A minibinder against a 6-pyruvoyl tetrahydropterin synthase family protein

The surface in question is a β-strand near the N-terminus of the target, together with nearby parts of its sheet and a short stretch of helix. It mixes exposed backbone, hydrophobic side chains and charges of both signs. The target is a 6-pyruvoyl tetrahydropterin synthase family protein from Bacteroidota, and the binder is a 70-residue miniprotein. All structures and outcomes here are model predictions, not experimental results.

Target: MHKTAIIRCEHFNVAHKLRNKNWDNEKNRTIFGECNSPNYHWHNYDLEVKTIGFCDPETGYVIDTKNLSSLIKDKILDRFDYKNLNLDIAQFVELNPTAENIAMVIYKILRAELEEHLKLKITLRNSKKLCRISAQLMHPISKKKDVT

Starting binder: GYFRIFIFDEDNKIEAYLFFEDDDPDNGVTYVFIDNKIRFKLRNGKIIGTAGDFSEDDEDEILELAEEAL

Predicted starting complex, target first:
């Protein structure tokens, strides 16, 4: 039985800003810098959704690729793309929408929809950061990556 | 969007790497591997490259991605 890794790659754009409500404006600006400006900022993210498993003997698939892409579109892209994370997404009312937290939220949404036997890994990248989530272990990747 | 797919044998060695995009699925490519070397490159069911057509750097890039995929 052959192990297969299926990676769906998507791109989306969001607005957000970072703020700790317990800090004054000066500390927020010092800690978060440009991410704490008075206006919301747009960020481009590349999303990788990786599923790992063994082919179903009846179908020959680990997961149907069209079902995976539709799931990501319906649960992530349609909810996040061109939205303001602080204002439009309930999970970010109390949670700063850092790249790490965005990746964690995406993981939790998709984990709830995917078969438990499939291993799930999320990689989220913007121009400054690469974040990876697997079984709620997060490993910020500050180093080279991607040759594809 | 697009897909990257890695298929591994029982020893976790790559057997195939597939890449295809939603907008151009017929131009997707498949790399077939034997012993960590590209044996064939296929597009639309046709062989478009064979062993010897690929640099070691090209092969190493895919092998590194496969290692990260596990």
């Amino acid at each position: 039985m052959h192990k297969t890794a299926i990676i769906r790659c998507e791109h989306f754009n969001v607005a957000h800003k970072l703020r700790n409500k317990n800090w004054d404006n000066e500390k927020n600006r010092t800690i978060f810098g440009e991410c704490n400006s008075p206006n919301y900022h747009w960020h481009n993210y590349d999303l990788e959704v990786k599923t790992i498993g063994f082919c179903d003997p009846e179908t020959g698939y680990v997961i149907d690729t069209k079902n995976l892409s539709s799931l990501i579109k319906d649960k992530i892209l349609d909810r996040f793309d061109y939205k303001n994370l602080n204002l439009d997404i309930a999970q970010f009312v109390e949670l700063n929408p850092t790249a790490e937290n965005i990746a964690m939220v995406i993981y939790k949404i998709l984990r709830a929809e995917l078969e438990e036997h499939l291993k799930l890994k999320i990689t989220l990248r913007n121009s400054k950061k690469l974040c990876r989530i697997s079984a709620q272990l997060m490993h910020p990747i500050s180093k080279k990556k991607d040759v594809t | 969007g697009y897909f990257r797919i890695f298929i591994f044998d029982e020893d976790n060695k790559i057997e195939a790497y597939l890449f295809f995009e939603d907008d151009d699925p017929d131009n997707g490519v498949t790399y077939v591997f034997i012993d960590n070397k590209i044996r064939f490159k296929l597009r639309n069911g046709k062989i478009i490259g064979t062993a010897g057509d690929f640099s070691e750097d090209d092969e190493d890039e895919i092998l590194e991605l496969a290692e990260e995929a596990l």

At the start, the binder's first strand runs antiparallel to the target's: binder Y2, R4, F6 and F8 make backbone hydrogen bonds with target C9, I7, A5 and K3, respectively. Binder F3 reaches across to the target helix, and the binder's C-terminus lies by target K50. Each design is built on, and compared with, the best one so far, which we call the reference.

We begin with N12R. The predicted outcome is a large loss of affinity. Binder N12 sits in a loop and only grazes target K3, and with arginine there the model finds no convincing complex. A plausible reason is that the change brings a positive charge up against a lysine.

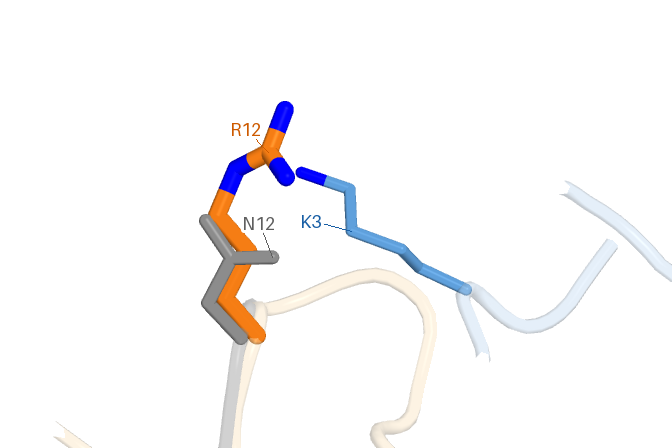
N12R laid onto the reference pose near target K3, with the old side chain gray, the new one orange and target residues blue. Here and below, any dashes link polar atoms that lie close in one sampled model; the description keeps to bonds found in a majority of the models.

The F8M form of the binder is predicted to grip the target far less tightly. Binder F8, in the first strand, hydrogen-bonds through its backbone to target H2 and K3, but the variant has no reliable placement. Methionine offers the same backbone groups, so the ring probably matters, perhaps by holding this end of the strand in shape.

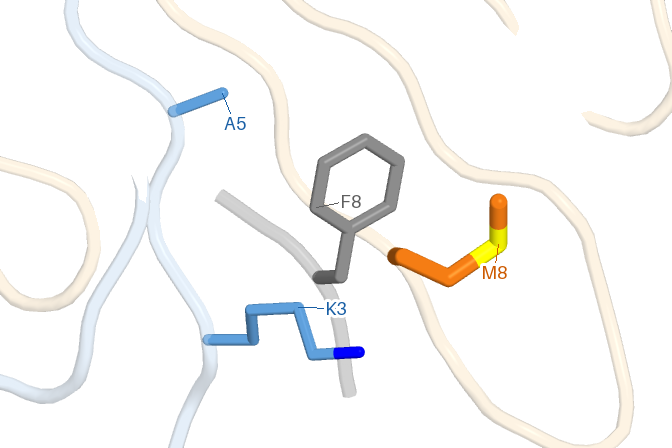
F8M laid onto the reference pose, with target K3 and A5.

In simulations, the G1W/I5Y/I7E/L70W variant is predicted to bind less favorably than the reference. It also sits differently. Originally binder I5 rests on target I6, L70 rests on target K3, and G1 and binder I7 only skim the target strand. Now W1 lies against target R111 and A135 to L137, Y5 against a patch including A99, A103 and I133, and W70 against K121, R132 and I133. Binder E7 forms a salt bridge with target K129 but comes close to the like charge of E100. The large aromatics find plenty to touch, yet the new arrangement is a poorer one, and no single change can be blamed.

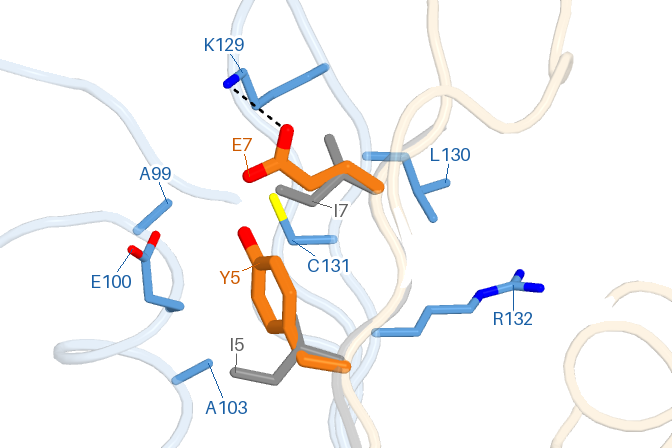
I5Y and I7E with the old binder laid onto the new pose, near target A99, E100, A103 and K129 to R132.

Next is F8Y, and the prediction is a large drop in affinity. The backbone bonds to target H2 and K3 give way to an uncertain docking. Tyrosine only adds a hydroxyl, so an aromatic ring is evidently not enough. The site may be too snug or too nonpolar for that group.

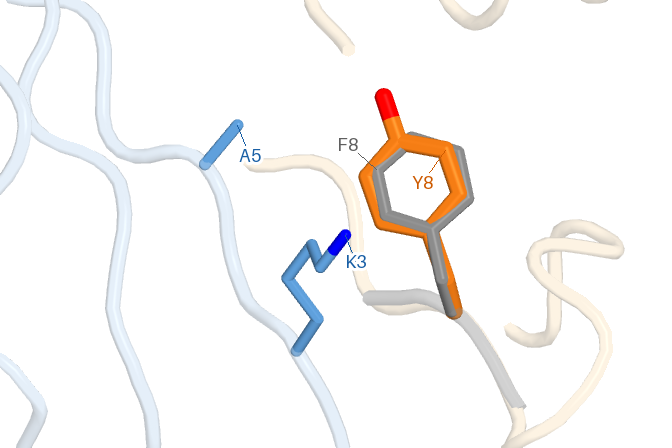
F8Y laid onto the reference pose, with target K3 and A5.

The L65F/E68Q form is expected to hold the target much more weakly. Both positions are in the binder's helix, where L65 has no lasting contact with the target and E68 makes a backbone hydrogen bond to target K50 and a salt bridge with R132. The variant cannot be placed with confidence. Glutamine gives up the charge for that bridge, though the bulkier phenylalanine could equally disturb the binder's own packing.

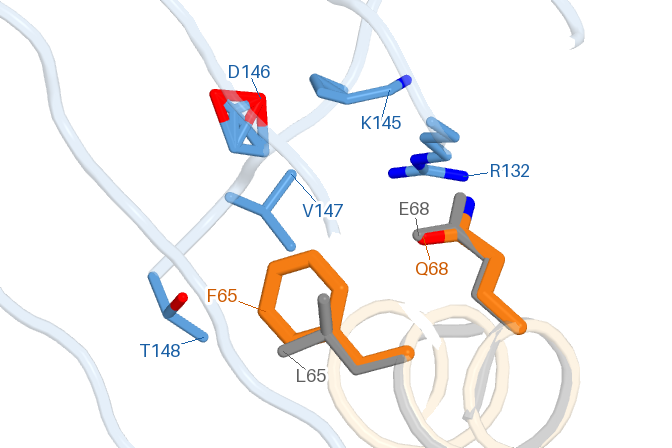
L65F/E68Q laid onto the reference pose, with target R132 and K145 to T148.

In the modelled complex, I34Y/E68K is expected to bind far less favorably than the reference. Binder I34, in the third strand, makes no regular target contact, while lysine at 68 reverses the charge that paired with target R132. No dependable pose emerges. Repulsion is a reasonable guess, but the tyrosine's share is unknown.

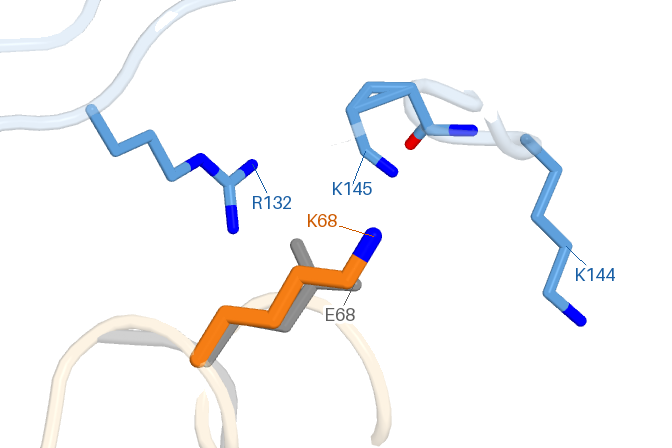
E68K laid onto the reference pose, with target R132, K144 and K145.

For E61W, the predicted result is a large loss of affinity. Binder E61 is a helix residue with no persistent hold on the target, yet with tryptophan the model no longer settles on a complex. The contacts do not explain this.

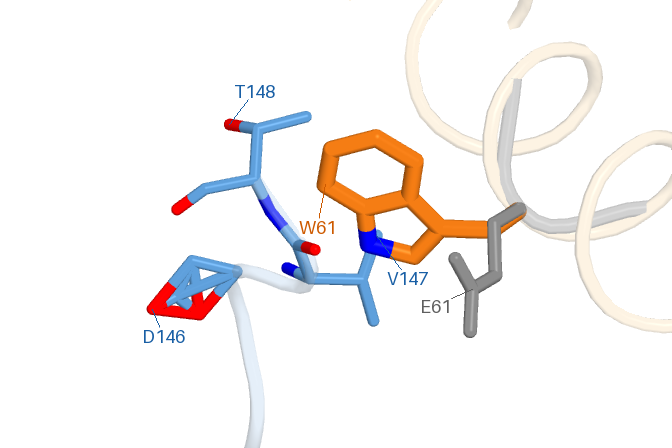
E61W laid onto the reference pose, with target D146, V147 and T148.

The D26A form is predicted to grip the target more tightly, and it becomes the reference. Neither aspartate nor alanine at this loop position engages the target, but the neighborhood shifts. Binder D22 gives up its salt bridge with target R8, along with its uncomfortable closeness to target E10. Binder D23 takes over the bridge and hydrogen-bonds to target S69, while binder F20 settles against target T65. Removing one acid from a crowded acidic loop seems to let the others find better positions.

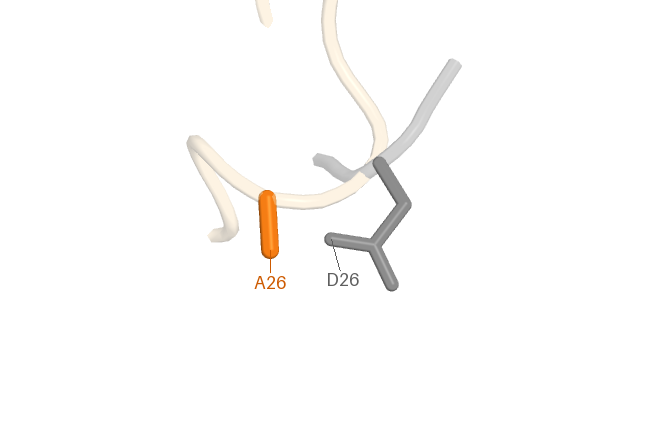
D26A, with no target residue close enough to be drawn.

In complex with the target, R4K/N12D/F40Y/D60Q is computed to bind more favorably than the reference, and all four changes are carried forward. Binder R4 at this stage has only its backbone pairing with target I7. K4 keeps that, leans on the I7 side chain and forms a salt bridge with target E48, as arginine did at the very start. Binder D12 turns a glancing contact with target K3 into a salt bridge, which fits the poor showing of arginine there. Positions 40, in the fourth strand, and 60, in the helix, stay out of the interface. The gain belongs to the group as a whole.

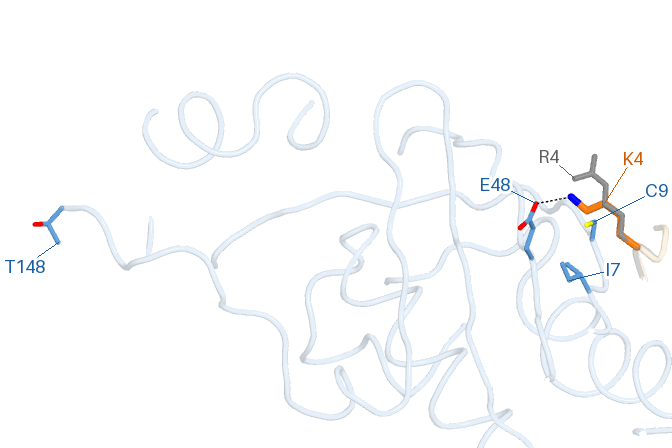
R4K with target I7, C9, E48 and T148.

Then comes F8D, with a steep predicted fall in affinity. Binder F8 pairs its backbone with target K3, and with aspartate no trustworthy complex remains, despite the lysine nearby. Aspartate is small, charged and a poor strand former. Together with methionine and tyrosine, it suggests that this position depends on phenylalanine's particular shape and nonpolar character.

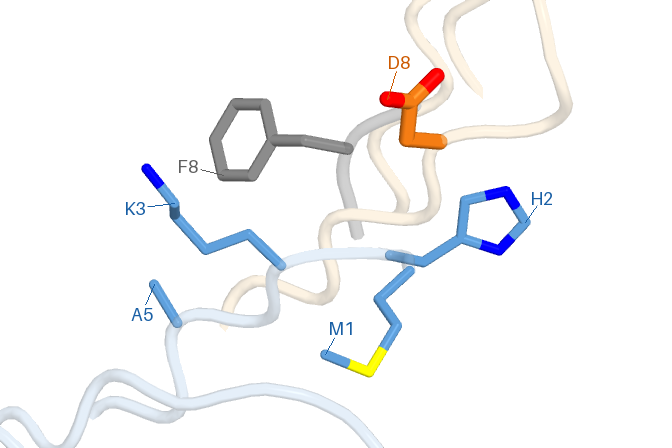
F8D laid onto the reference pose, with target M1, H2, K3 and A5.

The K4R form is computed to grip the target about as tightly, so the reference keeps K4. Arginine preserves the backbone pairing with target I7 but loses the side-chain contact there and the bridge to E48. Those extras appear to be worth little, and R4K alone is unlikely to account for the earlier group's gain.

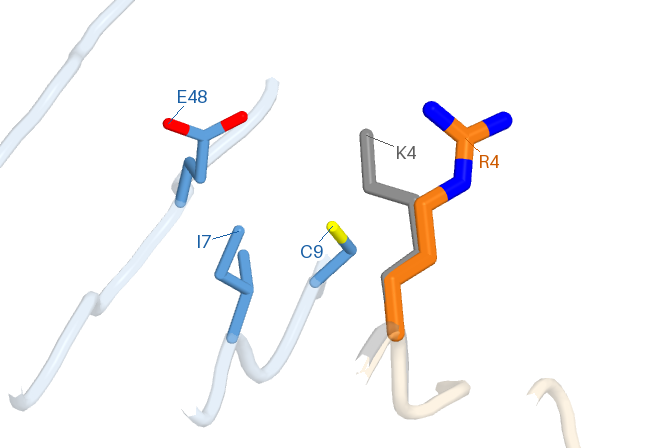
K4R with target I7, C9 and E48.

In simulations, F3H/F6D/D9R/E68N is predicted to bind much less favorably than the reference. Binder F3 had nestled among target I6, R8, T65, L68 and S69, and F6 had paired with target A5 while covering I7. Binder D9, in a loop, only brushed target H2, and E68 held target K50 through its backbone. The variant has no clear docking. Making two interface phenylalanines polar is a likely cause, though the four changes cannot be separated.

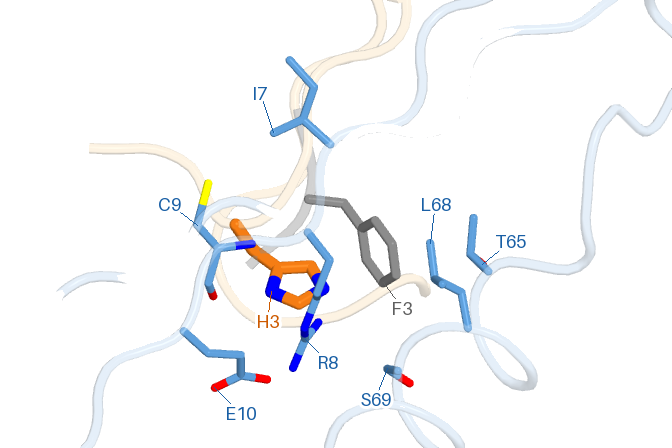
F3H laid onto the reference pose, with target I7 to E10, T65, L68 and S69.

With G1W/K4V, the predicted outcome is a large loss of affinity. Binder G1 lightly touches target R8 to E10, and K4 contacts I7 and E48, but the variant finds no assured position. Valine suits a strand yet cannot pair with a glutamate, and tryptophan may crowd the strand's start. G1W has now appeared in two designs predicted to be weaker, though never alone.

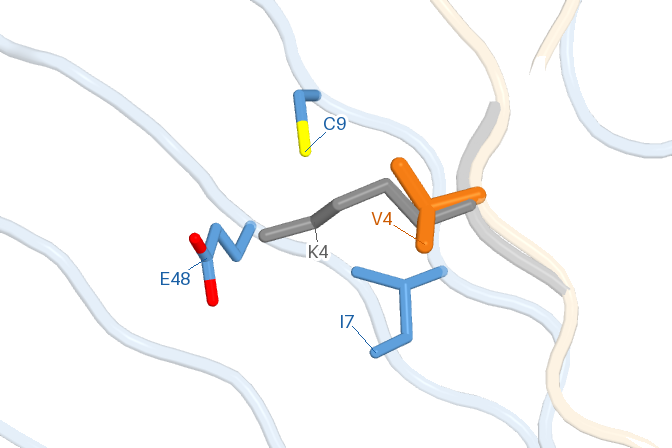
K4V laid onto the reference pose, with target I7, C9 and E48.

The K13E/I14L form is predicted to hold the target more tightly and becomes the new reference. Both positions lie in the loop after the binder's first strand, and neither has a stable target contact before or after, so the contacts offer no explanation. A better-formed turn, or a more negative loop near target K3, are possibilities only.

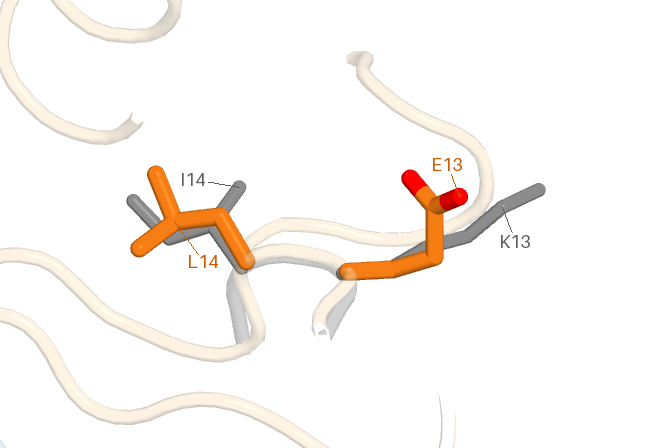
K13E/I14L, with no target residue near enough to be drawn.

Modelled with the target, Y2L/F3E is expected to bind far less favorably than the reference. Binder L2 keeps the backbone pairing with target C9 but loses tyrosine's side-chain contact. E3 still touches target I6, R8 and T65 and even gains a salt bridge with R8, but it no longer reaches L68 or S69. Binder K4 also loses its side-chain contacts with I7 and E48, and F20 leaves T65. The new bridge apparently cannot pay for the packing lost with the two rings.

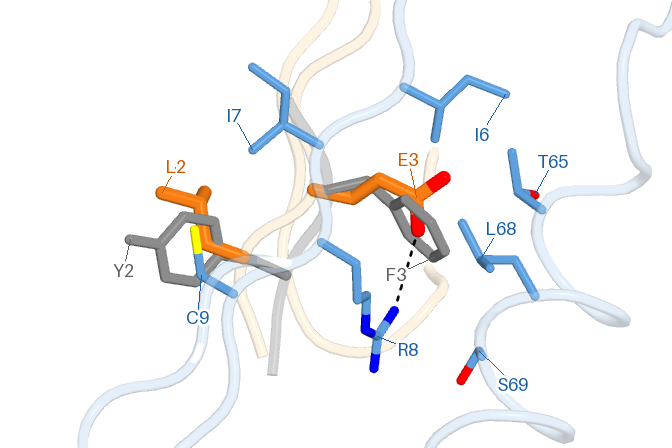
Y2L/F3E with target I6 to C9, T65, L68 and S69.

For E15L, the prediction is a loss of affinity. Binder E15, in the second strand, hydrogen-bonds to target H2, whereas leucine merely rests against it. This histidine seems better served by a polar partner than by a greasy one.

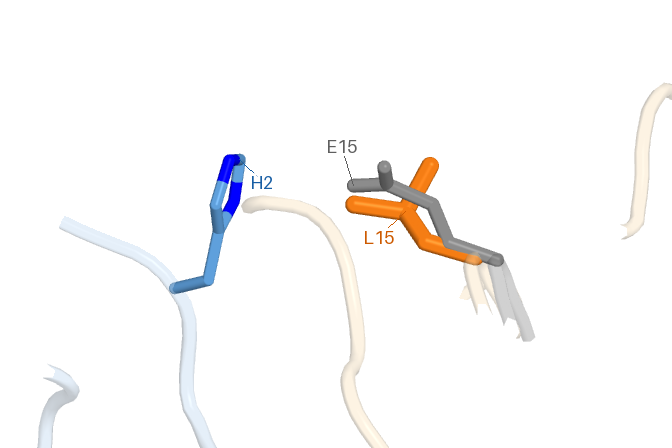
E15L with target H2.

The A69E form is expected to grip the target less tightly. Binder A69, at the end of the helix, makes a backbone hydrogen bond to target K50. Glutamate moves that bond to target K3, lies against A5, I7 and K50, and forms a salt bridge with K50. In exchange, binder D12 loses its bridge to K3, E68 its bond to K50, and L70 its contact with K3. The longer side chain appears to rearrange the C-terminus at a net cost.

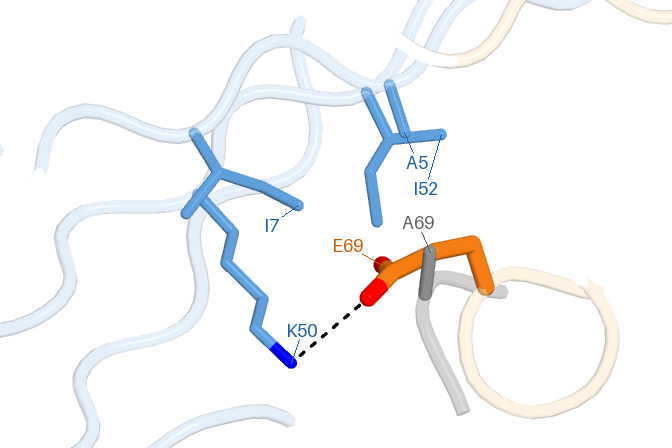
A69E with target A5, I7, K50 and I52.

The best design overall is the K13E/I14L reference, which carries R4K/N12D/K13E/I14L/D26A/F40Y/D60Q relative to the start. It is predicted to bind far better than the starting binder, and its interface is modelled with confidence.

Final binder: GYFKIFIFDEDDELEAYLFFEDDDPANGVTYVFIDNKIRYKLRNGKIIGTAGDFSEDDEQEILELAEEAL

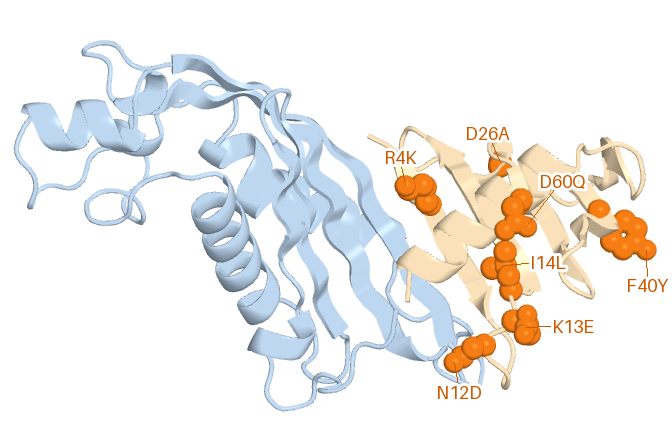
The final complex, with the target pale blue, the binder pale orange and the side chains that differ from the start as orange spheres.

The predictions favor a binder that pairs a strand with target K3 to C9 through positions 2, 4, 6 and 8, and keeps its aromatic residues there. Binder Y2 lies on target C9, F6 covers I7, and F3 spans the space between the target's strand and helix, with I5 on target I6 and F20 on T65 alongside. The clearest single preference is phenylalanine at 8, while the evidence for Y2, F3 and F6 comes from combined changes. Position 4 does about equally well with lysine or arginine.

Around that strand, the predictions favor acidic binder side chains facing basic or polar target residues: D12 by K3, E15 by H2, and D23 by R8 and S69. They also favor alanine over aspartate at 26, the E13/L14 pair, and a C-terminus that keeps E68, a small A69 and L70 against target K50 and K3. They argue against arginine at 12, leucine at 15, tryptophan at 61, polar replacements for the strand's phenylalanines, and new salt bridges that come at the expense of existing packing.